The surface covered by this 91-residue minibinder ran across the helices and neighbouring strands of a winged helix DNA-binding domain-containing protein from an Acidobacteriota bacterium. It mixed arginines and lysines with exposed hydrophobic side chains. All structures and binding effects described here were computed, and none was measured.

Target sequence: MLIVLQTGSGLFVDFDRHLTSSARLSIVAALVNNDRLSFTELKARTGLADGNLHIQTKKLEEHGYLIKTKAPRGGRSVTFFHLSTEGLGAFELHIRKLQRILDARVTLPMPVSRVEYQDASRVW

Starting binder: SNESKYDGYDKGENSDSIFVNGKEYPAKAGNKESLKEAFSKFSTEELKEFVKALRELEEKGAEDYPEEEEEDKKIAKKYADIAEEVLKERQ

Modelled complex:
């Protein structure tokens, strides 16, 4: 079992920086189960303010995790957001990393890693 | 290409846009003149609310890694500054 002791969630494992943001993770998660979402639909599902959602969707698109298309809706051309194949793969990997952390907890006799601190290594 | 799996939605859909209050207008993120033109299409009230949200993001950040948070603040400042130029021109 690998133990990393630092502040911040991304410092415990080698997480994808594009998915460690709560905003970007929320955007990707909303798109995993929806073939496409408009900006308004994505905003409703993520709870992000317009400016933040715009910035974060642009970052995801520039990295290649998010694709934009336009299609007609109500007589207007509307932008729809889609998760790319790469974005889906990156999200799946992110979930597997989290699952591995959780599985390491289950394999210990106690869910507290201090058990090893209790054994013998507590002396220096 | 990888993005072509959505062929049924093909148009000029890969062009940049600005989204304010559920409305969308074309804009290029690296082009100030393009951004100003797009912002000019929104009402003064809509644009003021957009600027307010961006100034809050500039102040507080977006709960990101420190490096990403500084970039988010810089982008928020850029967009807010440009949108405020449009608002000032309306006064």
């Amino acid at each position: 079992m690998l133990i990393v002791l630092q502040t911040g969630s991304g410092l415990f494992v080698d997480f994808d920086r594009h998915l460690t943001s709560s905003a970007r993770l929320s955007i990707v998660a909303a798109l995993v189960n929806n073939d496409r979402l408009s900006f308004t639909e994505l905003k409703a599902r993520t709870g992000l303010a317009d400016g933040n959602l715009h910035i974060q969707t642009k970052k995801l698109e520039e990295h290649g995790y998010l694709i934009k298309t336009k299609a007609p809706r109500g007589g207007r051309s509307v932008t729809f957001f889609h998760l790319s194949t790469e974005g889906l793969g990156a999200f799946e990997l992110h979930i597997r990393k989290l699952q591995r952390i959780l599985d390491a907890r289950v394999t210990l006799p106690m869910p507290v890693s201090r058990v090893e601190y209790q054994d013998a290594s507590r002396v220096w | 290409s990888n993005e072509s799996k959505y062929d049924g939605y093909d148009k000029g859909e890969n062009s940049d846009s600005i989204f304010v209050n559920g409305k969308e207008y074309p804009a290029k993120a690296g082009n100030k003149e393009s951004l100003k033109e797009a912002f000019s299409k929104f009402s003064t009230e809509e644009l003021k609310e957009f600027v307010k949200a961006l100034r809050e993001l500039e102040e507080k950040g977006a709960e990101d890694y420190p490096e990403e948070e500084e970039e988010d603040k810089k982008i928020a400042k850029k967009y807010a500054d440009i949108a405020e130029e449009v608002l000032k021109e309306r006064q």

Target residues are marked as such below, and all others belong to the binder. Each design combined several changes to the best design so far, so no change was tested alone.

Design 1 made the changes Asp64Ser, Glu67Gln and Glu68Tyr around the start of helix 3. The old residues all formed salt bridges: Asp64 with target Arg24, Glu67 with target Arg17, and Glu68 with target Arg17 and Lys59. Predicted binding was weaker. No reliable pose emerged, but removing acids that faced a basic patch probably cost electrostatic attraction.

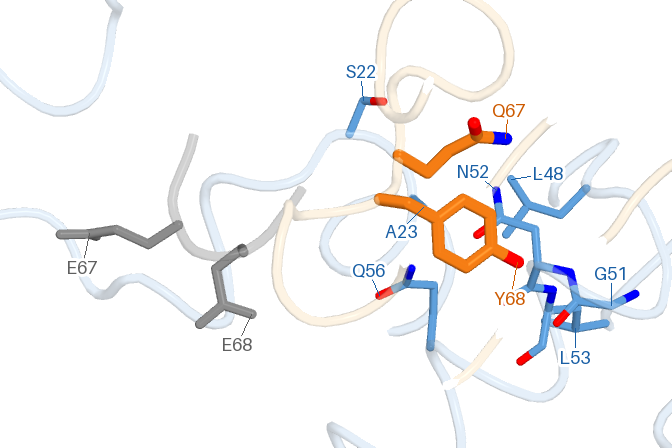
Glu68Tyr and Glu67Gln are laid onto the earlier pose near target Ser22, Asn52 and Gln56, with old side chains gray, new ones orange and target residues blue. These views use one predicted model apiece and draw its polar contacts as dashes; the text follows the consensus of the predictions, so the two can differ.

Design 2 combined Glu13Gln, Phe50Thr, Asp64Ile and Glu68His. Glu13 had no steady contact, Phe50 in helix 2 lay against target Asp50 and Gly51, and the other two acids bridged to the basic patch. It scored below the starting binder and could not be placed with confidence. Losing negative charge, the aromatic ring or both may have been responsible.

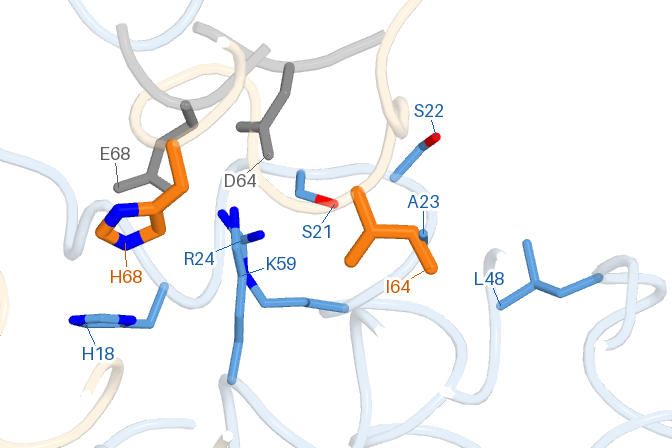
Asp64Ile and Glu68His are overlaid on the earlier pose beside target Ser21, Arg24 and Lys59.

Design 3 introduced Asn21Leu, Ala29Asp, Phe50Ile and Leu57Phe. Asn21 had a backbone hydrogen bond with target Asp50, which Phe50 also touched. Ala29 grazed target Lys58, and Leu57 rested on target Asn52. The set was computed to be unfavorable. Its pose was uncertain, though reshaping the contact face of helix 2 may have spoiled the fit.

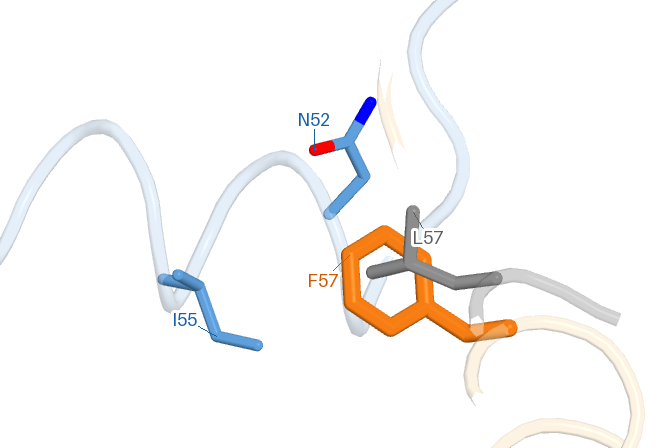
Leu57Phe is shown with target Asn52 and Ile55.

Design 4 carried Asp16Ile, Ala62Asp, Glu67Pro and Ile75Glu. Asp16 paired with target Lys58 and Glu67 with target Arg17, while Ala62 brushed target Ser22, Asn52 and Gln56, and Ile75 met target Ile55. The modelled interaction got weaker, with no dependable pose. Plausible costs included removing salt bridges and putting a charge against a hydrophobic side chain.

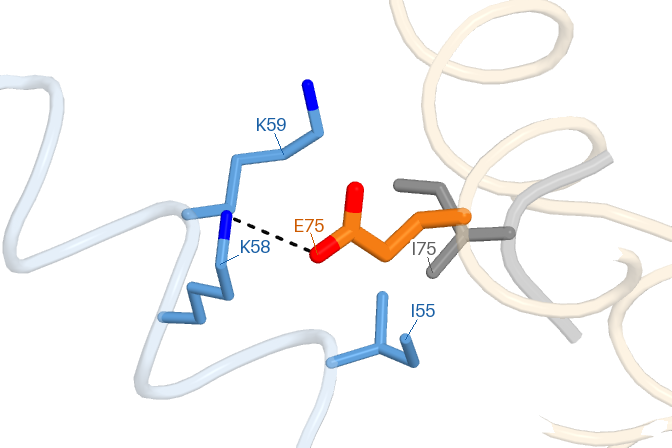
Ile75Glu appears beside target Ile55, Lys58 and Lys59.

Design 5 made the changes Asp7Glu, Phe50Tyr, Glu69Asp and Ile75Leu. Neither acid had a steady partner, whereas Phe50 covered target Asp50 and Gly51, and Ile75 touched target Ile55. It was predicted to bind far better, and all four changes were carried forward. Tyr50 kept the same packing, Leu75 reached target Lys59 as well as Ile55, Glu7 grazed target Thr69, and Asp69 stayed free.

Elsewhere, Gly8 and Asp10 gained backbone hydrogen bonds to the backbone of target Lys70 and Lys68, respectively, and Asp16 bonded to target His54, although Tyr9 left target Thr69. Closer pairing with the target strand and broader packing by leucine may explain the gain.

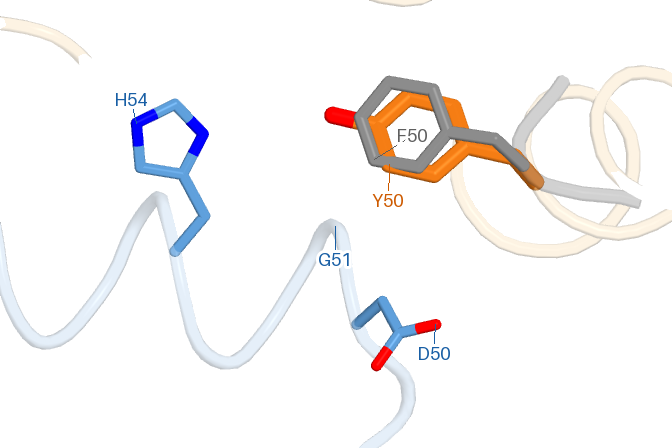
Phe50Tyr is shown with target Asp50, Gly51 and His54.

Design 6 tried Glu7Tyr, Asn21Ser, Glu24Asp and Tyr50Trp. Glu24, in strand 2, bridged to target Lys70 and hydrogen-bonded to target Thr79. Glu7 lay near target Thr69, and Asn21 and Tyr50 both contacted target Asp50. This scored far below the best design so far. Without a trustworthy pose, I can only suggest that aspartate was too short or tryptophan too bulky.

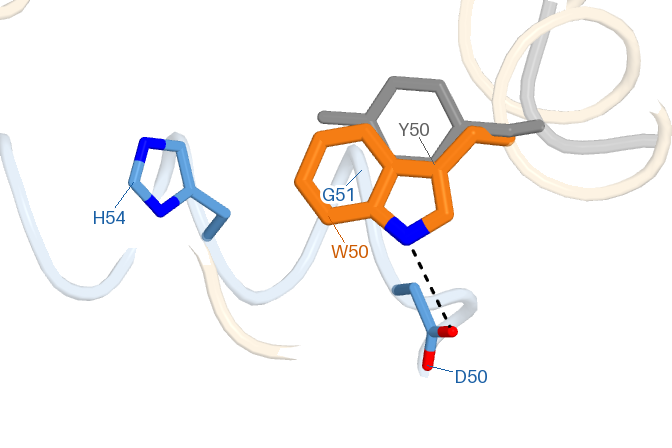
Tyr50Trp appears with target Asp50, Gly51 and His54.

Design 7 combined Gly8Ile, Asp64Glu, Tyr65Asp and Glu70Lys. Gly8 bonded to the backbone of target Lys70, Asp64 engaged target Thr20, Ser21 and Arg24, and Tyr65 lay against target Met1, Arg17 and Thr20. Glu70 had no stable contact. Predicted binding was much weaker. Positions 64 and 65 both let go of the target, and the backbone bonds from positions 8 and 10 disappeared, suggesting that two separate loops had lost their hold.

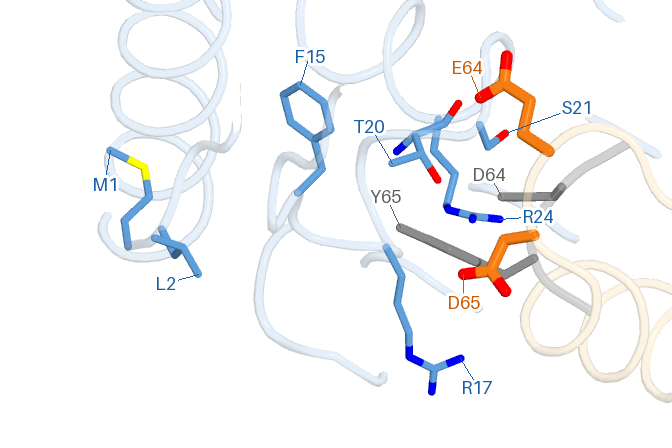
Asp64Glu and Tyr65Asp are shown near target Met1, Arg17, Thr20, Ser21 and Arg24.

Design 8 changed loop residues with Tyr6Phe, Lys11Arg, Ser17Tyr and Gly22Arg. Tyr6 sat on target Ile67 and His82 and hydrogen-bonded to the backbone of target Leu83. Lys11 was free, Ser17 skimmed target His54 and Lys70, and Gly22 skimmed target Thr40. The combination was computed to be strongly unfavorable and gave no clear pose. Phenylalanine lacks the hydroxyl that probably made the Tyr6 bond, and the larger residues at 17 and 22 may have crowded the interface.

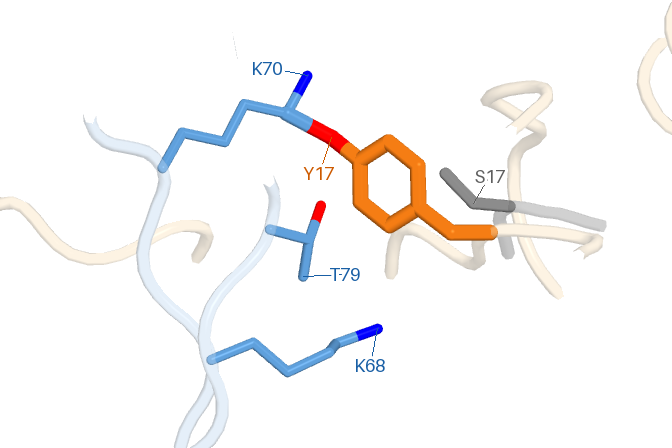
Ser17Tyr appears beside target Lys68, Lys70 and Thr79.

Design 9 introduced Lys5Ala, Glu71Pro and Tyr79Phe. Lys5 lightly touched target Thr85, while in helix 3 Glu71 leaned on target Lys59 and Tyr79 on target His54 and Ile55. The modelled interaction got much weaker, and the binder's placement was uncertain. Proline cannot donate a backbone hydrogen bond and may have distorted the helix, though the lost hydroxyl could also have mattered.

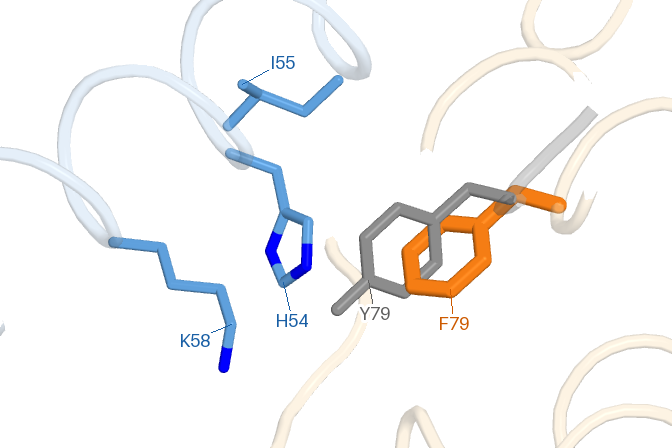
Tyr79Phe is shown with target His54, Ile55 and Lys58.

Design 10 carried Val20His, Glu68Asp and Lys78Tyr. Val20, in strand 1, only just reached target Asp50, Glu68 bridged to target Arg17, Arg24 and Lys59, and Lys78 had no steady partner. It scored above the best design so far and replaced it, so these changes were kept too. His20 hydrogen-bonded to target Asp50, Asp68 retained the arginine bridges and made a backbone hydrogen bond with target Lys59, and Tyr78 stayed free. Tyr9 moved from target Ile67 to Thr69 and His82, and Asp10 left target Lys68 to take over from Gly8 at target Lys70. Giving the target's carboxylate a polar partner, which valine could not be, plausibly helped.

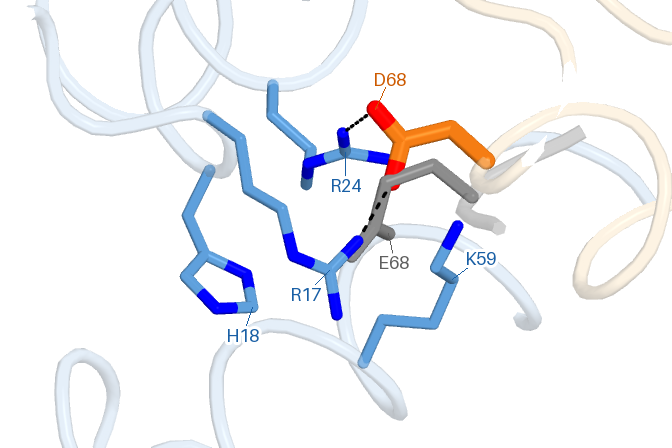
Glu68Asp appears among target Arg17, His18, Arg24 and Lys59.

Design 11 tried Tyr6Glu, Ser17Ala, Leu57Phe and Glu71Asp. Tyr6 still contacted target Ile67, His82 and Leu83, Ser17 brushed target His54 and Lys70, Leu57 met target Asn52, and Glu71 now bridged to target Arg17 and Lys59. It was predicted to bind far worse. No pose was reliable, but glutamate would be a poor substitute for the tyrosine ring, and a shorter acid at 71 might miss its partners.

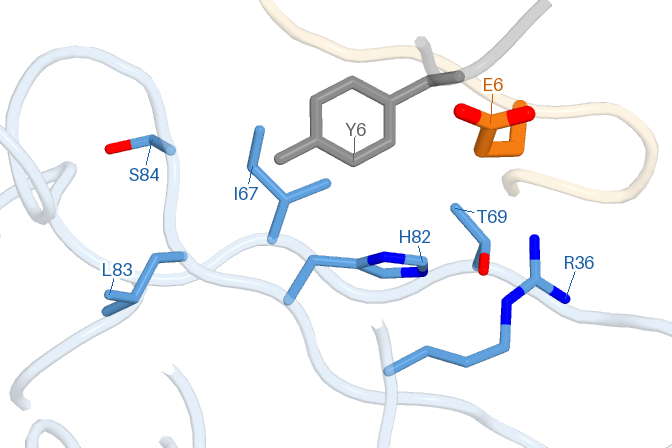
Tyr6Glu is shown near target Ile67, His82 and Leu83.

Design 12 made the changes Asp10Leu, Phe19Trp and Tyr50Phe. Asp10 paired with the backbone of target Lys70, Phe19 nestled against target Phe39, Thr79 and Phe81, and Tyr50 covered target Gly51. Predicted binding was far weaker, and the new contacts could not be assigned. The aromatic patch may have lacked room for tryptophan, although either accompanying change could have contributed.

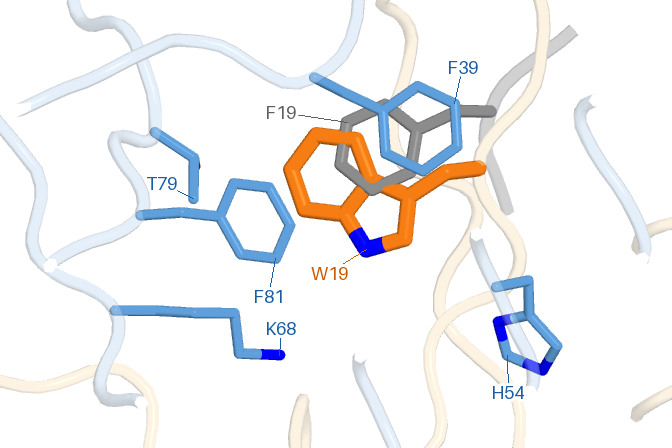
Phe19Trp appears with target Phe39, Thr79 and Phe81.

Design 13 combined Ser1Val, Ser17Ala, Glu71Lys and Ala76Leu. Glu71 bridged to target Arg17 and Lys59. The others made glancing contacts: Ser1 with target Thr85, Ser17 with target His54 and Lys70, and Ala76 with target Ile55. It scored far below the best design so far. Val1 and Leu76 packed against target Ile67 and Ile55, respectively, and Ala17 made a backbone bond with target His54. However, Lys71 put a positive charge beside target Arg17, and that reversal probably outweighed the added contacts.

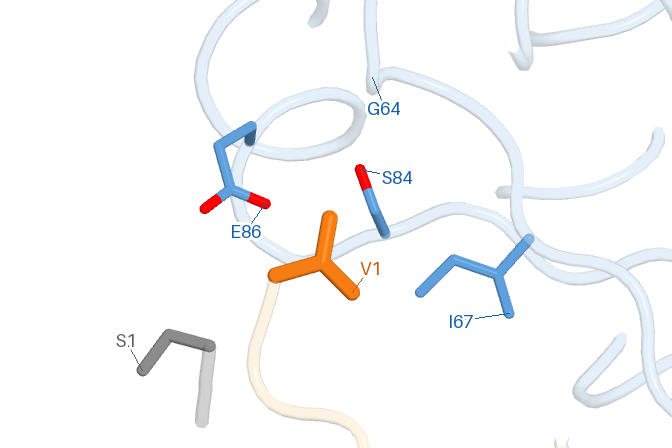
Ser1Val is shown near target Ile67, Ser84 and Glu86, with the old binder laid onto the new pose.

Design 14 introduced Lys5His, Ser17Leu and Asp64Glu. Lys5 had no lasting contact, Ser17 lay close to target His54 and Lys70, and Asp64 bonded to target Ser21 and bridged to target Arg24. The modelled interaction got far weaker. Leu17 found target Thr79, but Glu64 had no steady partner, and Tyr6 and Tyr9 left target His82. As in design 7, glutamate did not reproduce the aspartate's contacts, suggesting that length mattered here as well as charge.

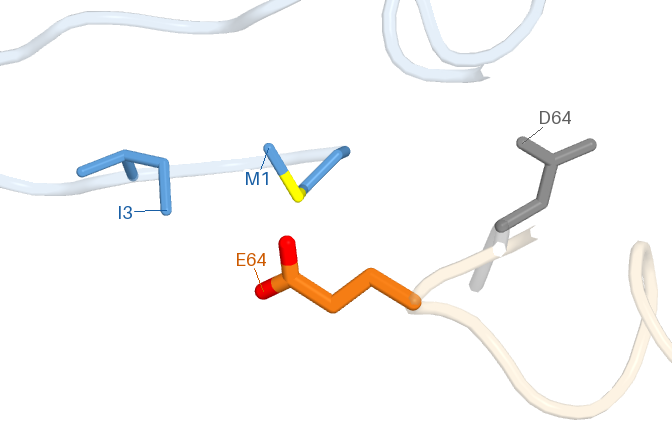
Asp64Glu appears with target Met1 and Ile3, with the old binder overlaid on the new pose.

Design 15 carried Lys11His, Ser17Leu, Ile18Val and Asn21Arg. Lys11 grazed target Lys68 and Thr69, Ser17 and Ile18 both grazed target His54, and Asn21 had its backbone bond with target Asp50. These changes were computed to be highly unfavorable. Arg21 kept that bond, His11 bonded to target Lys58, and Leu17 again met target Thr79. Meanwhile, Tyr6 lost target His82 and Leu83, and Tyr9 lost target Thr69. Both Leu17 designs thus loosened Tyr6, hinting that the new packing came at the expense of the N-terminal loop.

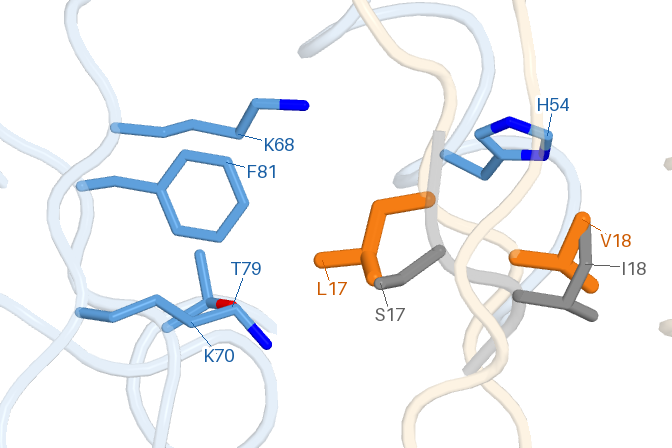
Ser17Leu and Ile18Val are shown with target His54, Lys70 and Thr79.

Design 16 tried Ser1Leu, His20Ser, Glu24Arg and Ala62Gly. His20 bonded to target Asp50 and Glu24 to target Lys70 and Thr79, while Ser1 brushed target Thr85 and Ala62 brushed target Gln56. It was predicted to bind much worse. Leu1 reached target Glu86, but Ser20 hardly touched target Asp50, and Arg24 sat close to the like charge of target Lys70. Repulsion and lost hydrogen bonds were the likely costs.

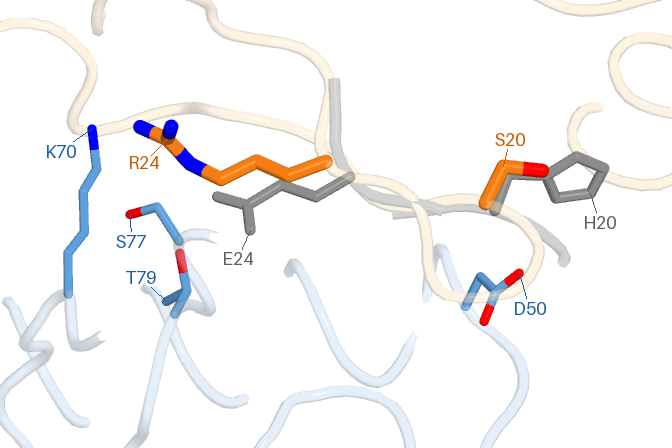
Glu24Arg and His20Ser appear beside target Asp50, Lys70 and Thr79.

Design 17 made the changes Asp10Ser, Gly22Asn and Asp68Glu. Asp10 bonded to the backbone of target Lys70, Gly22 skimmed target Thr40, and Asp68 engaged target Arg17, Arg24 and Lys59. Predicted binding was weaker. Asn22 gained a hydrogen bond to target Thr40, but Ser10 lost the backbone pairing and Glu68 lacked the bridge to target Arg17. Either loss might explain the result, although Glu68 had reached that arginine in earlier designs.

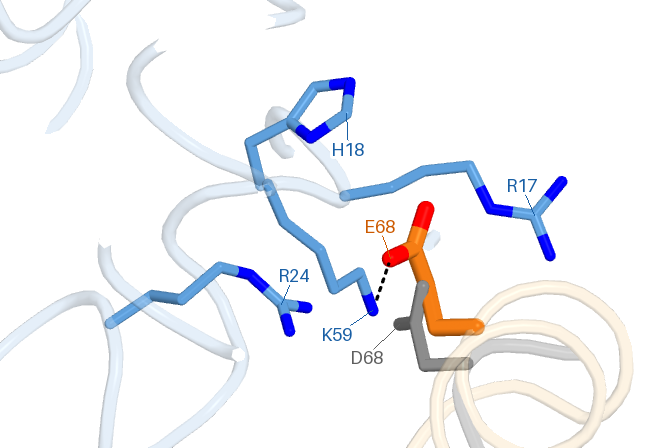
Asp68Glu is shown among target Arg17, His18, Arg24 and Lys59.

The best design overall was design 10, which had a confidently modelled interface and was predicted to bind far better than the start. It carried Asp7Glu, Val20His, Phe50Tyr, Glu68Asp, Glu69Asp, Ile75Leu and Lys78Tyr.

Final binder: SNESKYEGYDKGENSDSIFHNGKEYPAKAGNKESLKEAFSKFSTEELKEYVKALRELEEKGAEDYPEDDEEDKKLAKYYADIAEEVLKERQ

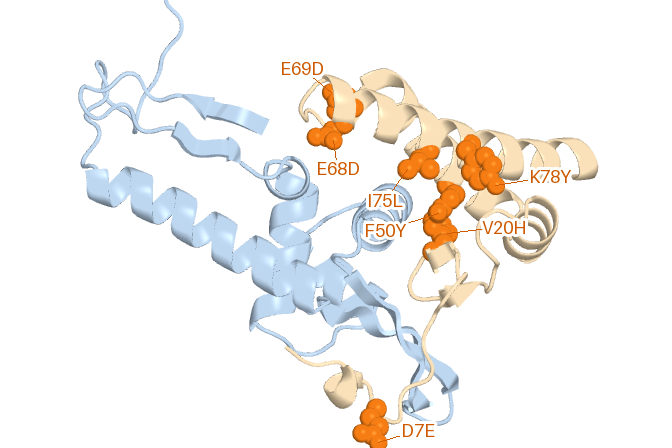
The whole final complex has the target in pale blue and the binder in pale orange, with side chains that differ from the start as orange spheres.

Taken together, the predictions favored acids facing the target's basic residues: Asp64, Asp68, Glu71 and Asp72 around target Arg17, Arg24 and Lys59, with Asp16 at target Lys58 and Glu24 at target Lys70. They also favored aromatic rings on the target's strands and adjoining surface, supplied by Tyr6, Tyr9 and Phe19, and a loop whose backbone could pair with target Lys68 and Lys70. Against the target's helices, the preferred design placed a hydrogen-bonding His20 at target Asp50, Tyr50 and Leu54 over target Gly51, Tyr65 on target Thr20, and Leu75 and Tyr79 on target Ile55.

Allowing that changes always came in groups, the predictions argued against positive charges at 24 and 71, proline in helix 3, and replacing Tyr6, Ser17 or the short acid at 64. Tryptophan at 19 or 50 also appeared only in designs that scored far lower, and extra peripheral contacts did not make up for losing the established ones.